Target, DUF3710 domain-containing protein from Kibdelosporangium: MKWFRRRNRDTPTPSGPYDVRDAPDDGVSRLDLGSVRIPVEPGTELRVELSPDHTEVRAVHLQTGLGQCTVSAYAASPAGGLWPEVCSDLLDLPPSMESARAERGEWGREIVGERDGMVIRFIGIDGPGWMVRGVAVTKPSSAAKIAAALRDIMRATIVVRGNDDLPDRTPLPITLPDEMARHL
Binder, starting design: MDDDLKDLLNSALKILAKKNKGKITIPGDIEIEGDKATVRLRIIDEEDGEEEEVTLIVTKDPVTYIFTLKKK

Structure prediction before any mutation:
């Protein structure tokens, strides 16, 4: 009789962010934005940011009681390594940030900075052919809570790379669901 | 409101009105704060007749257009 230490049904289900090819059947309600499918509770305020010429969706921001969260995906090398490069860029302090420091997080470095009295946190994860990035913006008193909320969102996010041949760092397209798009 | 911000706001409202066949109302005032204009809109969905509230935020420097919706 063979003995078993562990079996697949007893092993915790892997958490995300997920590549769409590994998407779970978990019953989670997600907002489908084409390149990312993001867990969003009913009643969540969404802010849709358009390009200046109104032809493209740049981002969909989730407005929560803790502040704003945004999850975006980018084309990246299957070998990985894009998020560490982005961290280096952020630590060089782009003009839009007044300060920046690195912290260790669940998937690697997180960058925390400040602008206009707000705390901004960047969380990134490299995946097969993509990088997903979460950004949280909040007042200092909520910084730890929104970071936890952003990580929860990213753990349930599905990334859809698609088949287009895109340069590294190219934002993956955002497509609004029809019910959102017809009014905008 | 400065002329550039007014022009950006009017451009966005024109696009929305055309997209929604003119079924947009503005129940309140336009709010101005620095380089930002905020207006609340009511849009009537032609398929089910329900009103949807959308907040439009227009900024200058940089130019952005942000539409606020609720997840159903």
């Amino acid at each position: 009789m063979k003995w078993f230490r562990r079996r697949n049904r007893d092993t915790p289900t892997p958490s995300g962010p997920y590549d769409v090819r590994d998407a779970p059947d978990d019953g989670v309600s997600r907002l489908d934005l084409g390149s990312v499918r993001i867990p969003v509770e009913p009643g969540t305020e969404l802010r849709v940011e358009l390009s200046p010429d109104h032809t493209e969706v740049r981002a969909v921001h989730l407005q929560t009681g803790l502040g704003q969260c945004t999850v975006s995906a980018y084309a990246a090398s299957p070998a990985g390594g894009l998020w560490p490069e982005v961290c280096s860029d952020l630590l060089d302090l782009p003009p839009s940030m007044e300060s920046a420091r690195a912290e260790r997080g669940e998937w690697g470095r997180e960058i925390v900075g400040e602008r206009d009295g707000m705390v901004i946190r960047f969380i990134g994860i490299d995946g097969p052919g993509w990088m997903v990035r979460g950004v949280a913006v909040t007042k200092p008193s909520s910084a730890a809570k929104i970071a936890a909320a952003l990580r929860d969102i990213m753990r349930a996010t599905i990334v859809v790379r698609g088949n287009d041949d895109l340069p590294d760092r190219t934002p993956l397209p955002i497509t609004l669901p029809d019910e959102m798009a017809r009014h905008l | 409101m400065d002329d550039d911000l007014k022009d950006l706001l009017n451009s966005a409202l024109k696009i929305l009105a055309k997209k929604n066949k003119g079924k947009i109302t503005i129940p309140g005032d336009i709010e101005i704060e620095g380089d930002k204009a905020t207006v609340r809109l009511r849009i009537i969905d032609e398929e089910d007749g329900e009103e949807e509230e959308v907040t439009l935020i227009v900024t200058k420097d940089p130019v952005t257009y942000i539409f606020t919706l609720k997840k159903k």
Structures and changes in binding alike are judged here by a structure prediction model's view of the interface; nothing was measured in the lab, and whether any design really binds is unknown.

Problem: The template is always the best design so far, at first the starting design. A mutant carries I15H, in the binder's helix 1, and E52N, in its strand 3. How does it compare?

Solution: Computed binding goes up, and both mutations are carried forward. I15 lies against the target's H54, and H15 does the same. Position 52 stays at the edge of contact with the target's H183 throughout. Elsewhere, the binder's E47 now reaches the target's R182. These contacts differ too little to explain the gain. A polar ring may simply suit position 15 better than a greasy chain, but the two mutations arrive together.

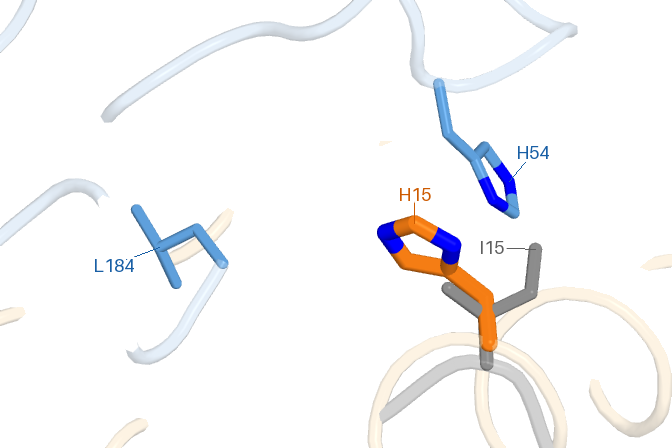
I15H beside the target's H54 and L184, with the old side chain in gray, the new one in orange and the target's residues in blue. Throughout, dashed lines are the polar contacts of just the one model drawn; the text follows the consensus of the predictions, so the two can differ.

Problem: Next come H15A, in helix 1, and P62T, at the start of strand 4. What happens to the template's binding?

Solution: This mutant underperforms in silico, so the template stands. H15 rests against the target's H54, whereas A15 hardly meets it, probably because alanine is so small. P62 has no steady partner; T62 lies against the target's E49. The binder also shifts: V63 takes over the backbone pairing with the target's L50 that Y65 had, and the backbone of D61 hydrogen-bonds to R58. Neither mutation can be blamed alone.

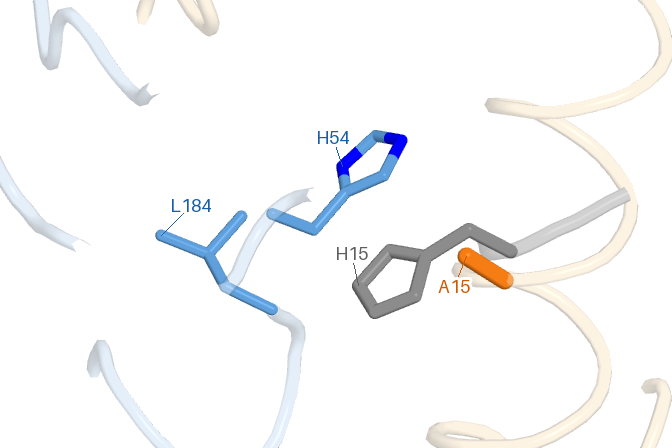
H15A, drawn with the target's H54 and L184.

Problem: Y65L swaps an aromatic residue in the middle of strand 4 for an aliphatic one. Is the exchange tolerated?

Solution: No, predicted affinity is far lower, and Y65 stays. In the template, Y65 pairs through its backbone with the target's L50 and lays its side chain against P52 and H54. With L65 the model settles on no placement it trusts, so no new contacts can be read. Leucine has neither tyrosine's ring nor its hydroxyl, which is a likely reason.

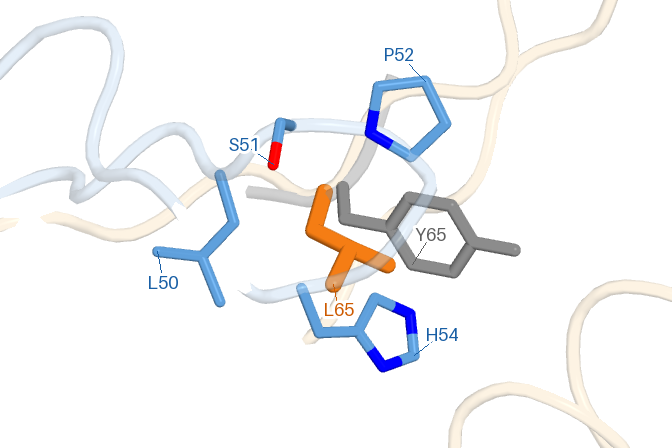
Y65L laid onto the template's pose, near the target's L50, S51, P52 and H54.

Problem: In helix 1, K19L replaces a charged side chain with a greasy one of middling size. What does that do?

Solution: Computed binding goes down sharply, and the template is kept. K19's side chain hydrogen-bonds to the target's backbone at A181 and L184 and lies along R182. L19 gives no dependable pose. Leucine's side chain cannot hydrogen-bond at all, so those links to the backbone are presumably what is missed.

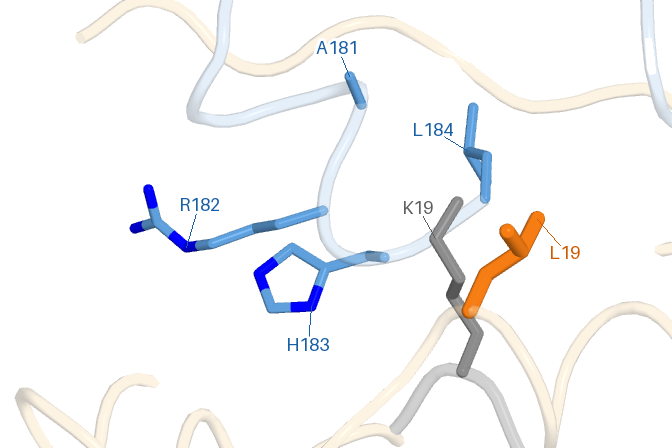
K19L laid onto the template's pose, with the target's A181, R182, H183 and L184.

Problem: Two mutations are made together: N20H in helix 1 and E47W in a loop. Does the pair help?

Solution: It underperforms in silico by a wide margin, and neither is kept. N20 hydrogen-bonds to H183 of the target, both to its side chain and to its backbone; H20 only rests against it. E47 forms a salt bridge with the target's R182, while W47 merely leans on that arginine, since tryptophan carries no charge to offer it. Binder residues K19, I43 and D45 lose contacts too. The damage cannot be divided between the two mutations.

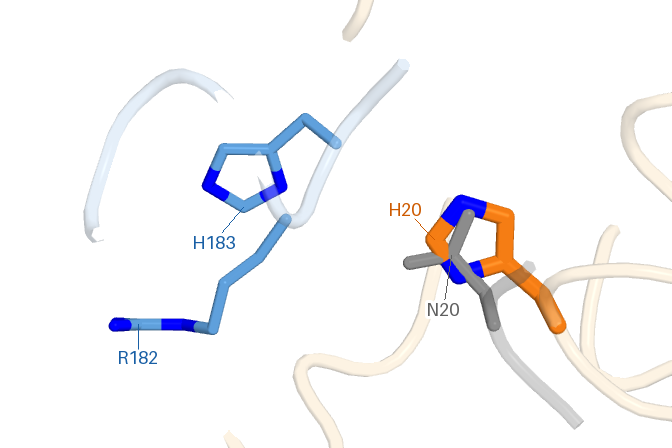
N20H next to the target's R182 and H183.

Problem: L69M, near the end of strand 4, trades one hydrophobic side chain for a longer, more flexible one. Better or worse?

Solution: Predicted affinity is lower, and L69 remains. M69 keeps the backbone pairing with the target's L46 and the contact with M180, and even adds L184. The one visible loss is elsewhere, where K19 gives up its hydrogen bond to the backbone of A181. The contacts at position 69 itself do not explain the drop.

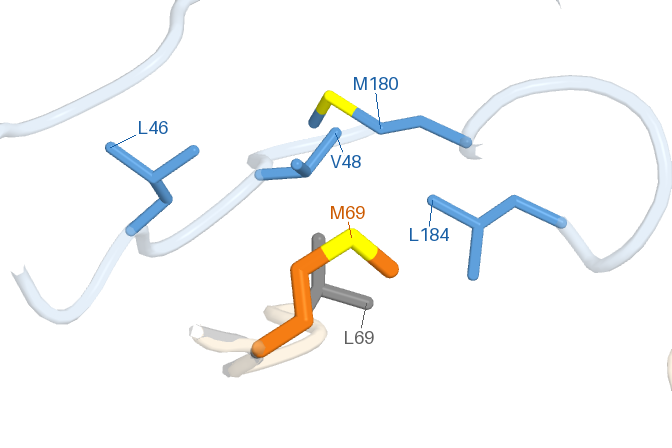
L69M among the target's L46, V48, M180 and L184.

Problem: F67G strips the side chain from a strand 4 residue. How much does it matter?

Solution: A great deal: computed binding falls far below the template's, which is retained. F67 pairs through its backbone with the target's V48 and covers L50 and L184 with its ring. G67 yields no pose worth trusting. Glycine has no side chain to fill that greasy space, the probable cause.

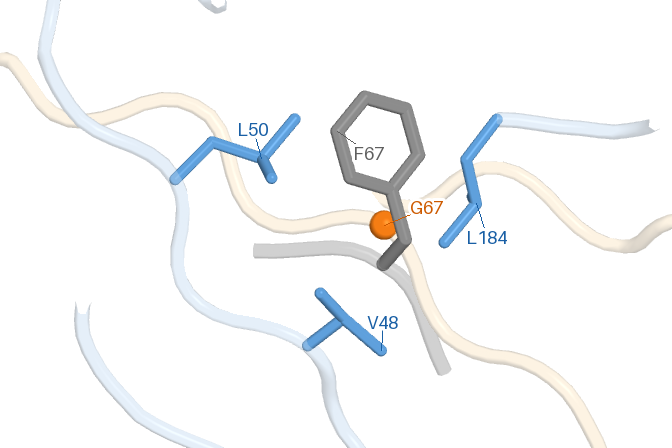
F67G, shown with the target's V48, L50 and L184.

Problem: A12F, in helix 1, is joined by L69I, in strand 4. Both new residues are hydrophobic. What follows?

Solution: The mutant does far worse in silico, and neither mutation is adopted. A12 only skirts the target's H54, and L69 pairs with L46 and lies against M180. With F12 and I69 in place, no reliable pose emerges. Phenylalanine is much bulkier than alanine and may crowd its surroundings, but the pair does not show which change does the harm.

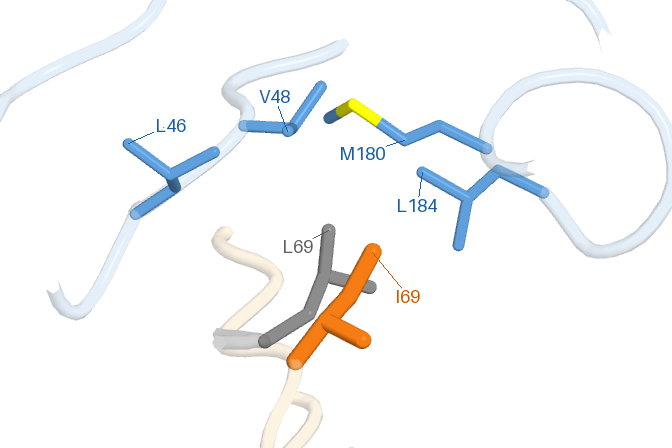
L69I laid onto the template's pose, with the target's L46, V48, M180 and L184.

Problem: P62E puts an acid where strand 4 begins. The target has both an acid, E49, and a base, R58, nearby. Which way does binding go?

Solution: Predicted affinity is far higher, and P62E joins the template. P62 has no steady contact, but E62 forms a salt bridge with the target's R58, and this attraction plausibly outweighs having E49's like charge close by. The binder shifts as it did with T62: V63 pairs with L50, and D61's backbone hydrogen-bonds to R58. Some helix contacts go, including K19's with R182. T62 came with H15A and has no charge for R58, so the shift alone need not bring a gain.

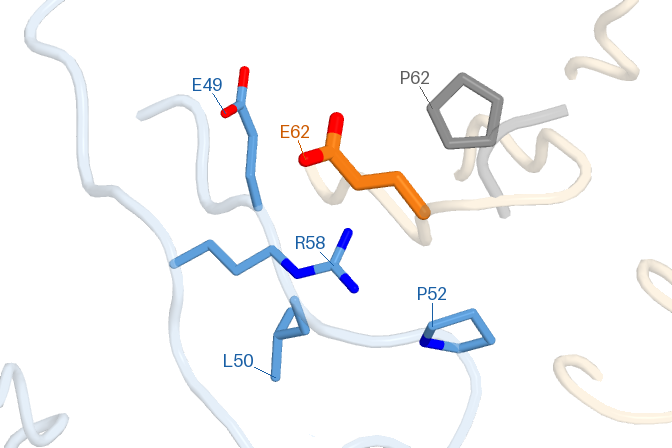
P62E near the target's E49, L50, P52 and R58, with the old binder laid onto the new pose.

Problem: H15K, in helix 1, is combined with D61Q, in the loop before strand 4. Does the new template improve?

Solution: It does not; computed binding drops heavily, and H15 and D61 stay. H15 touches H54 and L184 of the target and hydrogen-bonds to L184's backbone. K15 keeps H54 but reaches the backbone of D53 instead. Q61 preserves its backbone bond to R58, yet E62's salt bridge with that arginine disappears. Losing D61's negative charge near R58 may contribute, though K15 could equally be at fault.

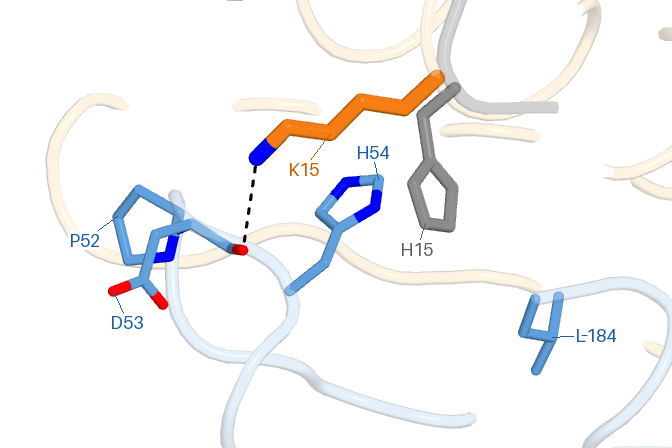
H15K with the target's P52, D53, H54 and L184.

Problem: Position 19 is revisited with K19Q, which removes the charge but keeps a polar side chain. Is the charge needed?

Solution: Apparently not: predicted affinity is essentially unchanged, and the template keeps its lysine. K19 hydrogen-bonds to the backbone of the target's A181 and lies against L184; Q19 hydrogen-bonds to L184's backbone instead. Set beside the failure of K19L, this suggests that the ability to hydrogen-bond counts for more here than the charge.

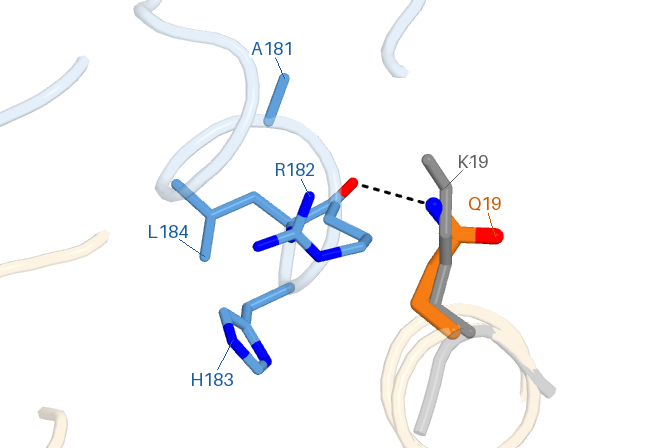
K19Q facing the target's A181, R182, H183 and L184.

Problem: A12E gives helix 1 a longer, acidic side chain close to the target's H54. What is the effect?

Solution: The mutant outperforms the template in silico, and A12E is carried forward. A12 scarcely meets H54, whereas E12 hydrogen-bonds to it and lies against it. An acid is a natural partner for histidine, which can carry positive charge. The gain comes even though V63 loses its contacts with P52 and H54, and Y65 its hydrogen bond to H54.

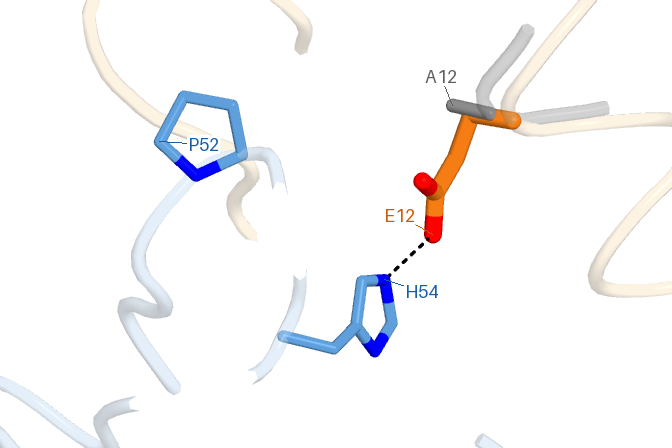
A12E by the target's P52 and H54.

Problem: N20S, in helix 1, and F67L, in strand 4, each shorten a side chain. Can the interface absorb both?

Solution: Computed binding goes down, so both are dropped. N20 hydrogen-bonds to the side chain and backbone of the target's H183, while S20 finds no steady partner. F67 touches L46, V48, M180 and L184; L67 holds the backbone pairing with L46 but keeps only L46 and L184 as side-chain neighbors. Smaller size probably explains the lost reach, but the two effects are not separated.

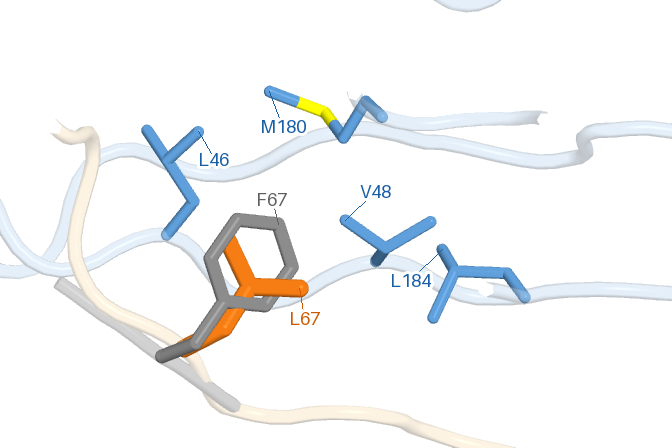
F67L surrounded by the target's L46, V48, M180 and L184.

Problem: N20L in helix 1 is paired with K71P in the tail after strand 4. How does this mutant fare?

Solution: It underperforms the template, which is unchanged. L20 still rests against the target's H183 but, being nonpolar, cannot replace N20's hydrogen bonds. P71 stays against P42 just as K71 does. H15 also loses its bond to the backbone of L184. The contacts point toward position 20, without proving it.

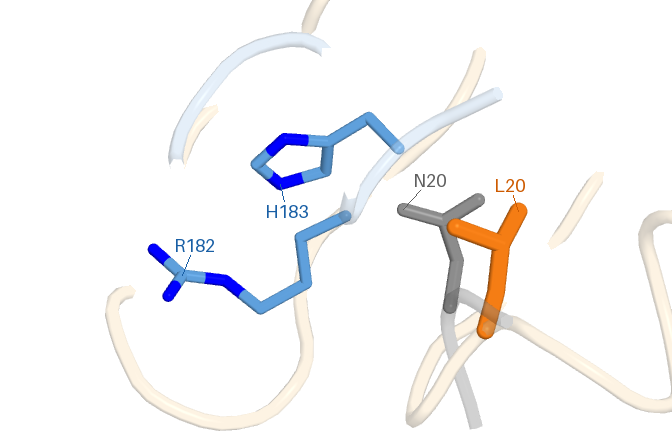
N20L alongside the target's R182 and H183.

Problem: E12K reverses the charge at position 12. Will lysine do as well as glutamate?

Solution: Far from it: predicted affinity is much lower, and E12 is kept. E12 hydrogen-bonds to the target's H54 and lies against it; K12 turns to the backbone of P52 and leaves H54. Lysine's positive charge is a poor match for a histidine, a likely reason. Several contacts elsewhere rearrange, among them the loss of E62's with E49.

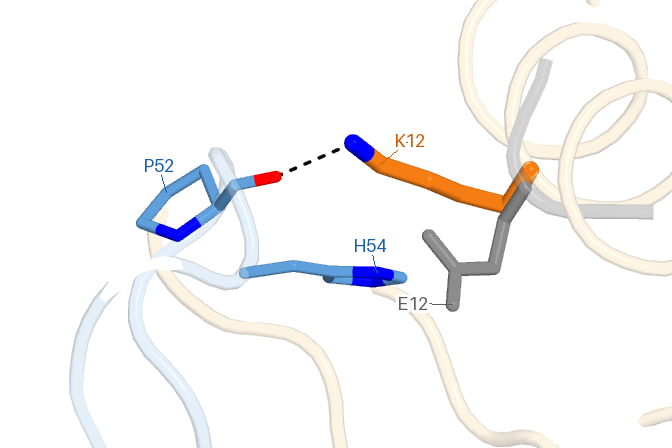
E12K close to the target's P52 and H54.

Problem: L69N puts a polar residue near the end of strand 4. Does it cost anything?

Solution: Computed binding holds level, and L69 stays in the template. Both residues lie against the target's V40 and L46, and both pair through the backbone with G43 and T44. Since the backbone bonds do not depend on the side chain, the swap may matter little in this pose.

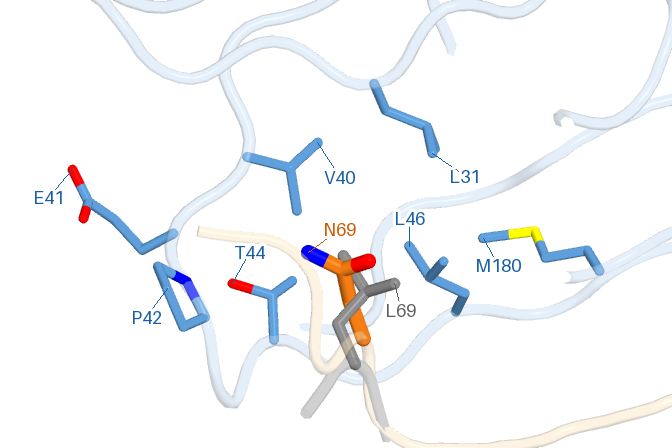
L69N and the target's L31, V40, E41, P42, T44, L46 and M180.

Problem: K70L and K71E remove two positive charges from the binder's tail. What is the result?

Solution: The mutant falls far behind in silico, and both lysines stay. L70 gains the target's L184, but E71 loses K71's contact with P42. In helix 1, E12 no longer lies against H54, and H15 and K19 lose their hydrogen bonds to the target's backbone. Greasy L70 may disturb the helix by claiming L184, though the two mutations cannot be told apart.

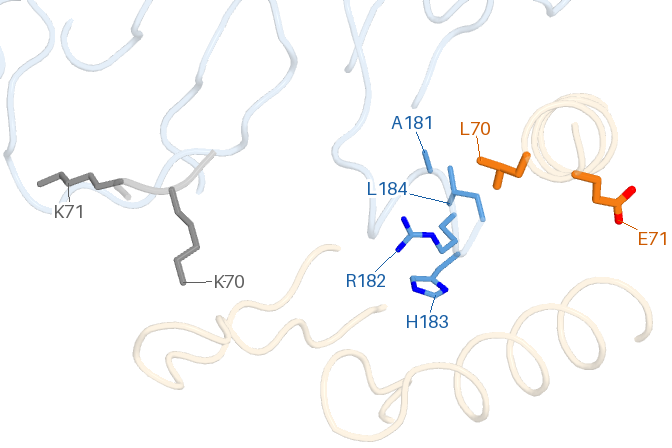
K70L and K71E with the target's A181, R182, H183 and L184, the old binder laid onto the new pose.

The best design overall is therefore the template that carries I15H, E52N, P62E and A12E, with computed binding far above the starting design's.
Final design: MDDDLKDLLNSELKHLAKKNKGKITIPGDIEIEGDKATVRLRIIDEEDGEENEVTLIVTKDEVTYIFTLKKK

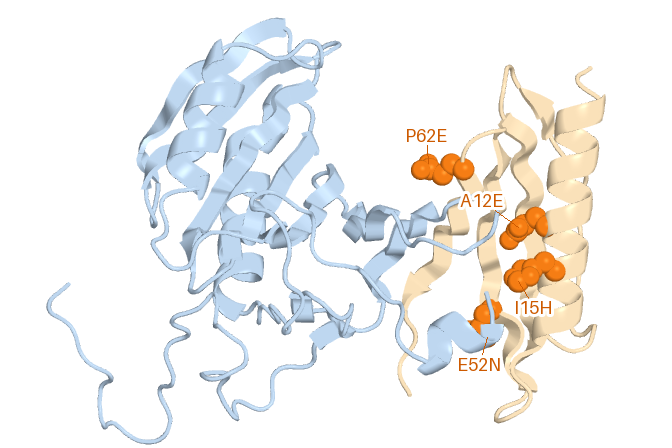
The whole final complex, target in pale blue and binder in pale orange, with the side chains that differ from the start as orange spheres.

What does this target want from a binder? The predictions favor a strand that pairs with the target's 43 to 50 stretch and a helix that reaches H54 and the tail from A181 to L184. On the strand, position 65 wants its tyrosine, and position 67 wants a large aromatic: glycine there fails badly, and leucine does worse in company with N20S. Position 62 favors an acid that can meet R58. Position 69 is more forgiving in the final pose, where asparagine matches leucine, although methionine does worse in the earlier one.

On the helix, position 12 favors glutamate facing H54, and lysine is to be avoided. Position 19 needs a side chain that hydrogen-bonds to the target's backbone, so lysine or glutamine serves and leucine does not. Asparagine looks best at position 20, since histidine, serine and leucine all lose its hydrogen bonds to H183, and histidine looks best at 15; but every test at these two positions comes with a second mutation, so both lessons remain tentative. So does the advice to leave the lysines at 70 and 71 alone, as only their joint replacement by leucine and glutamate does great harm.